A minibinder against ZapA from Thiothrix lacustris

The starting design is an 86-residue minibinder that lays three helices against the cell division protein ZapA. All binding effects here are predictions from computer-built interfaces, and neither structures nor outcomes are measured.

Target: MNPTINTPEMQAIQEYRAQSSLMFDLKELYALVNVCRLALANQGQDETDTTSAVLMLTATRLFDLCEQQEVREKALELAAYPHLAEEVQS

Starting binder: KKKKKKKKKKKKKKKKEKEKDKEEMEKNLKLLFKLMERRMKQEGEPDVEEVLEQSVQRLAEYSGLSPDETEKLLKFLAESYKKYKQ

Here is the predicted structure of the unmutated complex.
């Protein structure tokens, strides 16, 4: 099949799906880091330990990235499926 | 044999935080395993437990985890995944 579909709608759908895949990967990493952080904290580890601080920093950065990508994902979803824009106020 | 000065009244506050941490832990474990299984299914099968081991080893390298900490995390995650699959 030729790569003949270059419509704005098909490009928006492809971008939305790529962004959604990235979102799943980021959430997986965030959950892993958080579980590891909480498991170590549950062992009575010192909160000021360098390992705990690195895990907290990493989880914080992943959370920020997830929020940023959610905004982009919502915008891409509305571009890919314009009928949803009439139901969802920005 | 003098105990170092510890605040004896931390127990009430710690118990409440421990319950919150337990709920957060269970939420994140469920999310982690659900997303890993989704990804493994799309990729055609890497063993979730093997991927967990590789991920924890990488995290240990970047975060400076001791071998003892790394082993405890691996055991915890493997045990948690068996529970999740039940």

The binder's first helix runs along the target from F24 to L38, with binder M25, L29, L31, L32 and L35 packing between salt bridges from binder E24 to target R37 and binder R39 to target E28. Binder L59, L65, L73 and F76 cover target V33, C36, A39, L40, T51 and L55. Mutations always refer to the binder, and the starting design is the first lead.

Introduced into this binder, D21Y+M25F+Y62W+L73V is a large predicted setback. No reliable pose emerges. D21 and M25 lie against target L38, so aromatics may crowd that spot, but the mutations cannot be separated.

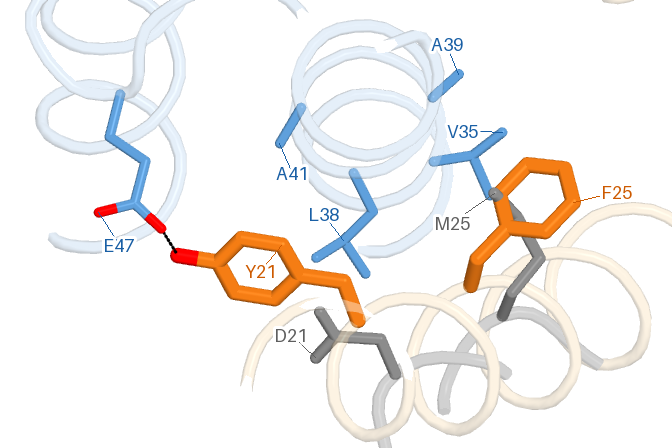
M25F and D21Y near target V35, L38 and A39, with old side chains gray, new ones orange and target residues blue. Dashes in these pictures mark polar contacts in a single prediction; the text follows the consensus of the predictions, so the two can differ.

With K18E+L65Y, the modelled association deteriorates sharply, again without a dependable pose. K18 only grazes target N42, while L65 packs against target T51. Burying a tyrosine hydroxyl there could be costly, though that is conjecture.

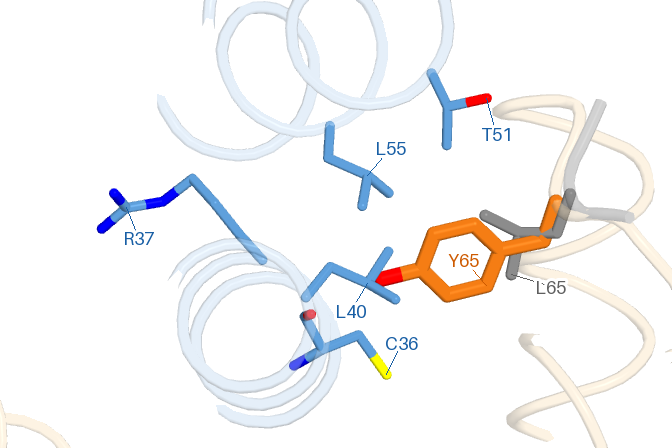
L65Y, laid onto the earlier design's pose, with target L40, T51 and L55.

For N28D+L65F+E69Q, predicted binding improves. D28 hydrogen-bonds to target N34, which the asparagine only brushed. In the loop, F65 reaches beyond target T51 to L40 and L55. Q69 keeps its hydrogen bond to target Q45 and removes a negative charge beside target D49. Any of these could help, and all pass into the new lead.

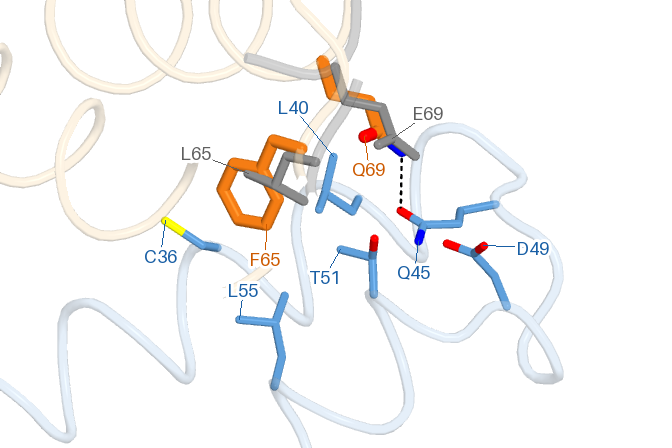
E69Q and L65F among target L40, Q45, D49, T51 and L55.

Predicted binding strength for M25L+S63F is higher than for the current lead. F63 trades a backbone hydrogen bond to target T51 for packing on V54, L55 and T58, while L25 sits on target V35 and L38 instead of L38 and A39. Covering more nonpolar surface plausibly outweighs the losses, which include binder Q69's hydrogen bond. Both mutations stay.

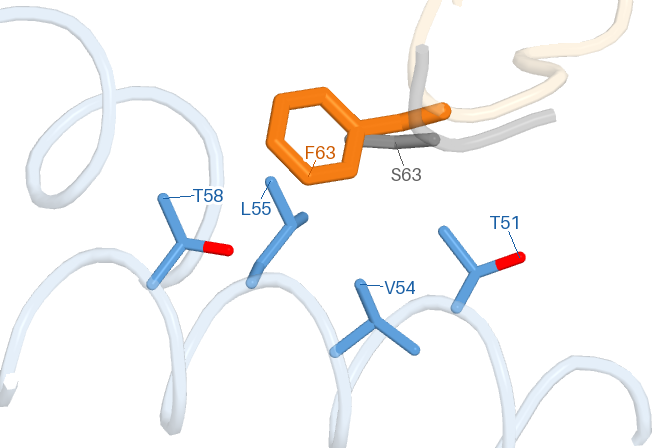
S63F beside target T51, V54, L55 and T58.

When L25A+F65V+L73K is modelled, the complex is strongly destabilized and its pose uncertain. Alanine and valine shorten side chains that pack on the target, and lysine brings a charge to where L73 meets target C36 and L40. Each could erode the hydrophobic contact.

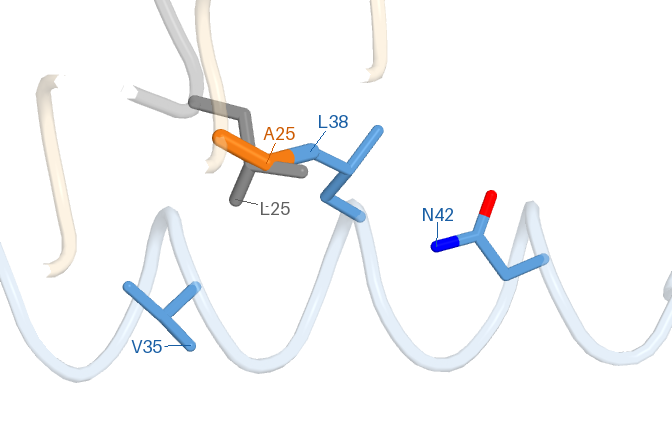
L25A near target V35, L38 and N42.

Introduced into the current lead, K14S+V51Y+Q69M+K72R is a predicted improvement. Y51 packs and hydrogen-bonds against target E28, where valine had no steady contact. Flexible M69 extends from target L40 to Q45 and T51, and R72 hydrogen-bonds to target Q43 and Q45, where lysine merely leaned on Q43. S14 makes no lasting contact. Nearby, binder K13 pairs with target E47, and binder D28 gains a hydrogen bond to target Y30. The whole set is carried forward, with the credit undivided.

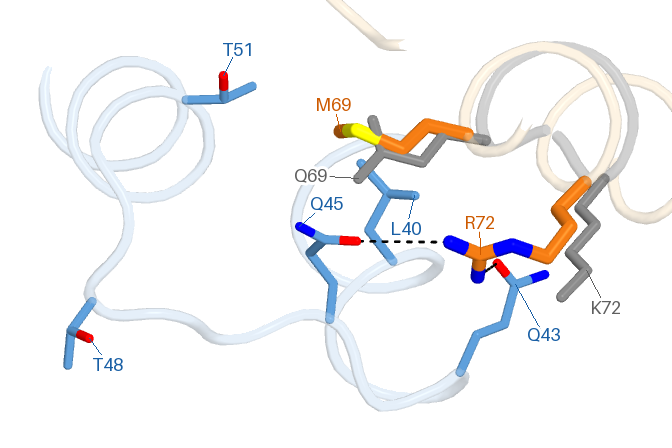
Q69M and K72R with target L40, Q43, Q45 and T51.

With L32M+M36A, the modelled association seems to hold. Methionine keeps the contact with target L32 and exchanges target A31 for V35, one nonpolar neighbour for another. Binder position 36 hardly reaches target E28 either way. The lead is unchanged.

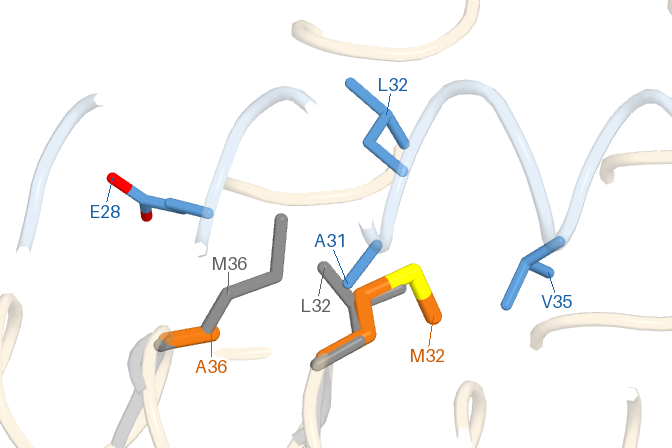
L32M and M36A facing target E28, A31, L32 and V35.

For L25F+L32V+L35I+F63H, predicted binding deteriorates severely, with no trustworthy pose. All the original residues pack on the target. Valine and isoleucine branch close to the backbone and suit a helix less than leucine, and histidine brings polarity to target V54 and L55, so several causes are possible.

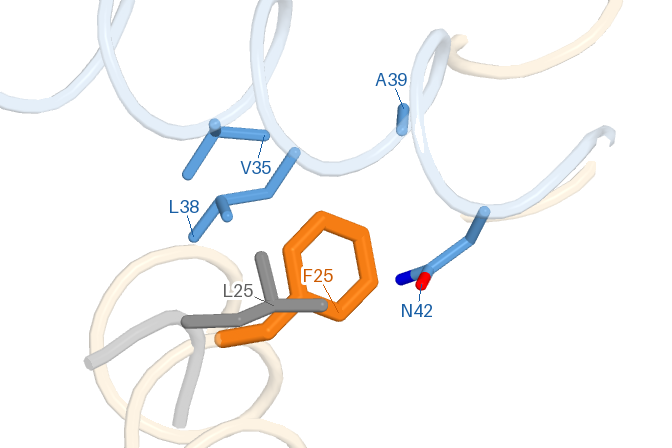
L25F against target V35, L38 and A39.

Predicted binding strength for L35I+R39L+F65Q is far below the current lead's, and the pose is unresolved. Leucine cannot replace R39's salt bridges to target D25 and E28, and glutamine is probably a poor substitute for F65 against target T51 and L55.

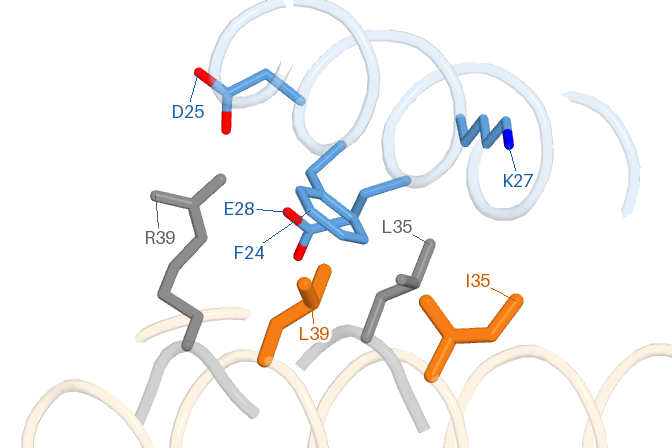
R39L and L35I with target F24, D25, K27 and E28.

When E24I+P46T+G64K is modelled, the complex is about as stable as before, and the lead stands. I24 still packs on target L38 but gives up the hydrogen bond to N34 and the salt bridge to R37, which suggests those bonds contribute little net. Binder positions 46 and 64 stay largely clear of the target.

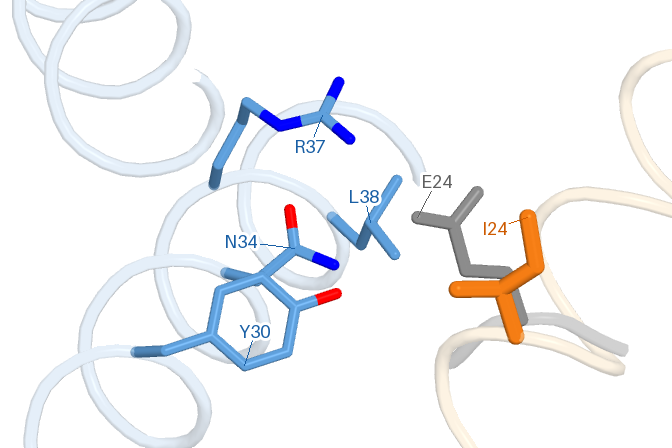
E24I beside target N34, R37 and L38.

Introduced into the current lead, K20E+E24I+K30P+R72S is a predicted setback. I24 sheds the same polar bonds, S72 holds target Q43 but not Q45, and binder K13 loses its salt bridge. Binder positions 20 and 30 have no steady target contact, but a proline within the first helix could distort it.

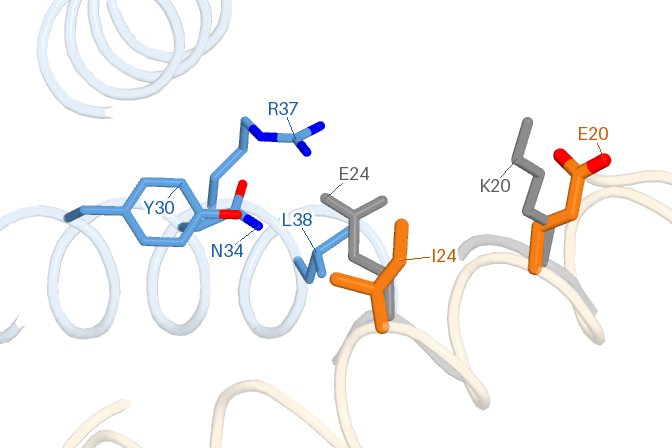
E24I and K20E, with target N34, R37 and L38.

With L25F+L31F+L59K+F76L, the modelled association deteriorates badly and no convincing pose remains. Lysine puts a charge where L59 meets target L32 and V33, and F31 adds bulk over target A31. Every mutant with F25 so far has lost its pose, though always alongside other mutations.

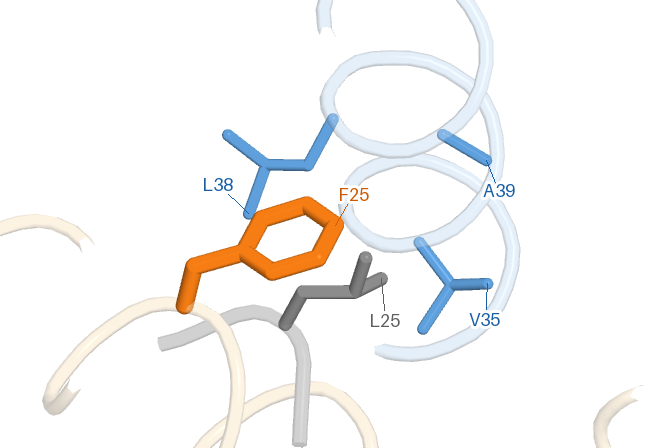
L25F, laid onto the earlier design's pose, with target V35, L38 and A39.

For D21E+L25N, predicted binding deteriorates. E21 behaves like the aspartate, touching target L38 and sitting near the like-charged E47. N25 keeps target L38 but loses V35, and neighbouring binder E24 loses its contacts. A polar residue on this hydrophobic patch is the likelier cause.

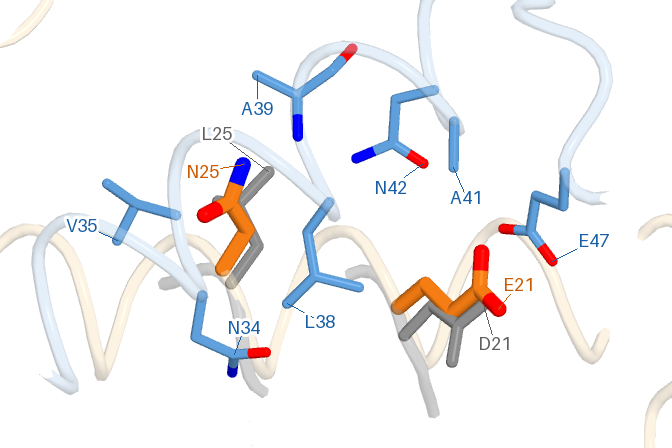
L25N and D21E near target V35, L38 and E47.

Predicted binding strength for K22Q+E24I+R72S is about level with the current lead, which is retained. Q22 just brushes target N42, I24 keeps only target L38, and S72 makes neither of the arginine's hydrogen bonds. Those bonds therefore look dispensable, pointing to K20E or K30P in the earlier mutant that shared E24I+R72S.

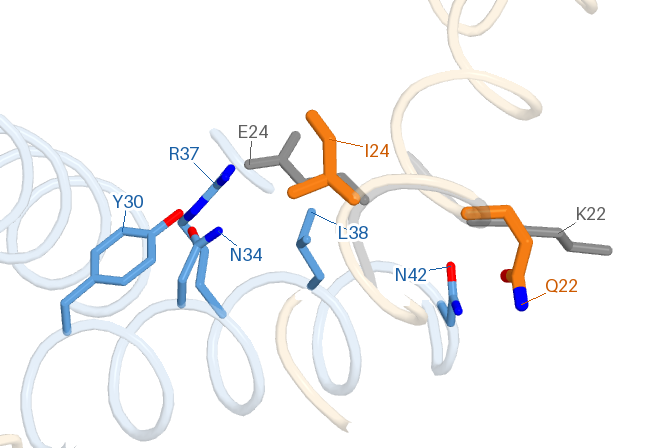
E24I and K22Q with target N34, R37, L38 and N42.

When Y51R+V56Y+R72K is modelled, the complex is greatly destabilized. R51 swaps tyrosine's packing and hydrogen bond for a salt bridge to target E28, Y56 reaches target C36, and K72 scarcely meets target Q45. Binder K13 and D28 lose bonds to target E47 and Y30. Since serine was tolerated at 72, I suspect the lost ring at 51 or the added bulk at 56.

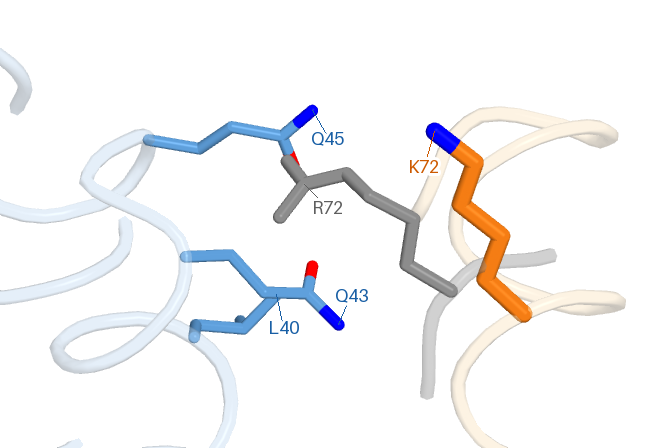
R72K beside target L40, Q43 and Q45.

Introduced into the current lead, D28E+L73F is a large predicted setback. The longer E28 keeps the hydrogen bond to target N34 but leaves Y30 for L38, while binder D21 loses L38 and binder K13 its salt bridge. F73 touches target C36 and L40 just as leucine did. The larger side chains may shift the fit, but the contacts hardly explain so great a drop.

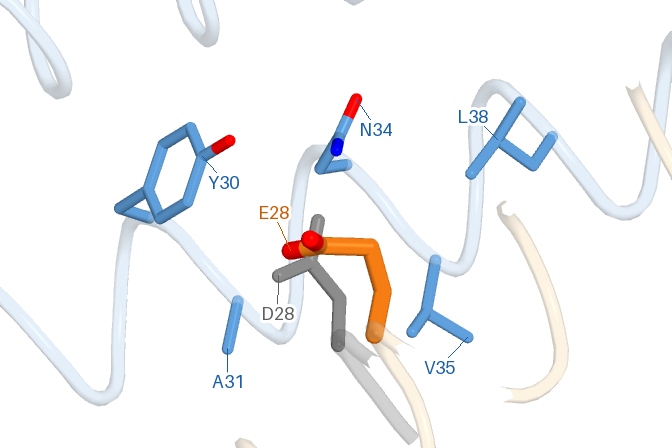
D28E among target Y30, N34 and L38.

With L35I+L73V+F76L, the modelled association deteriorates. I35 keeps target K27 and E28 but loses F24. V73 and L76 keep their partners, target C36, L40 and A39, presumably covering them less fully. The pose survives, so neither L35I nor L73V necessarily abolishes it.

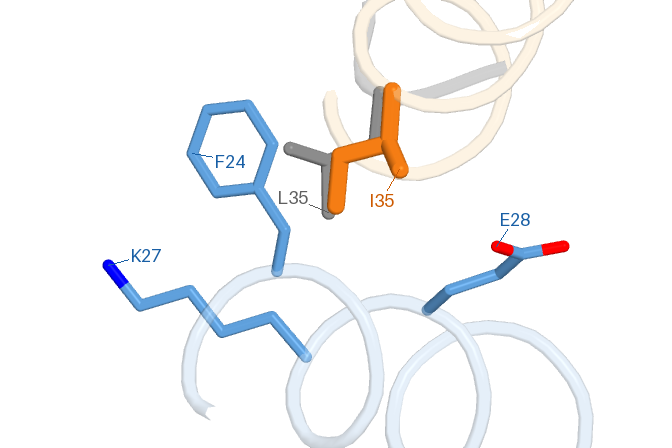
L35I facing target F24, K27 and E28.

The best design overall is thus the current lead, carrying K14S+M25L+N28D+V51Y+S63F+L65F+E69M+K72R. It is predicted to bind far better than the start, with a confidently modelled interface.

Final binder: KKKKKKKKKKKKKSKKEKEKDKEELEKDLKLLFKLMERRMKQEGEPDVEEYLEQSVQRLAEYFGFSPDMTERLLKFLAESYKKYKQ

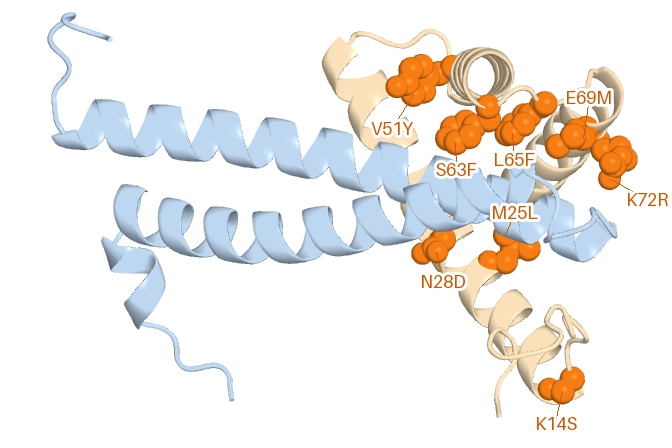
The final complex, with the target pale blue, the binder pale orange and side chains that differ from the start as orange spheres.

The predictions favor well-fitted hydrophobic coverage of this target, although combined mutations make individual preferences tentative. On the binder's first helix, that means leucine at 25 against target V35 and L38, leucine or methionine at 32, and leucine at 31 and 35. Beyond it, they favor binder L59 on target L32 and V33, phenylalanines at 63 and 65 around target L55, M69 and L73 on target L40, and F76 on target A39.

The favored polar partners are binder D28 for target Y30 and N34, and binder R39 and Y51 around target E28, while the polar bonds of binder E24 and R72 appear optional. The predictions argue against charged or polar residues on the hydrophobic patches, shrinking the packing side chains, extra bulk at binder 25, 28 or 73, and proline within the first helix.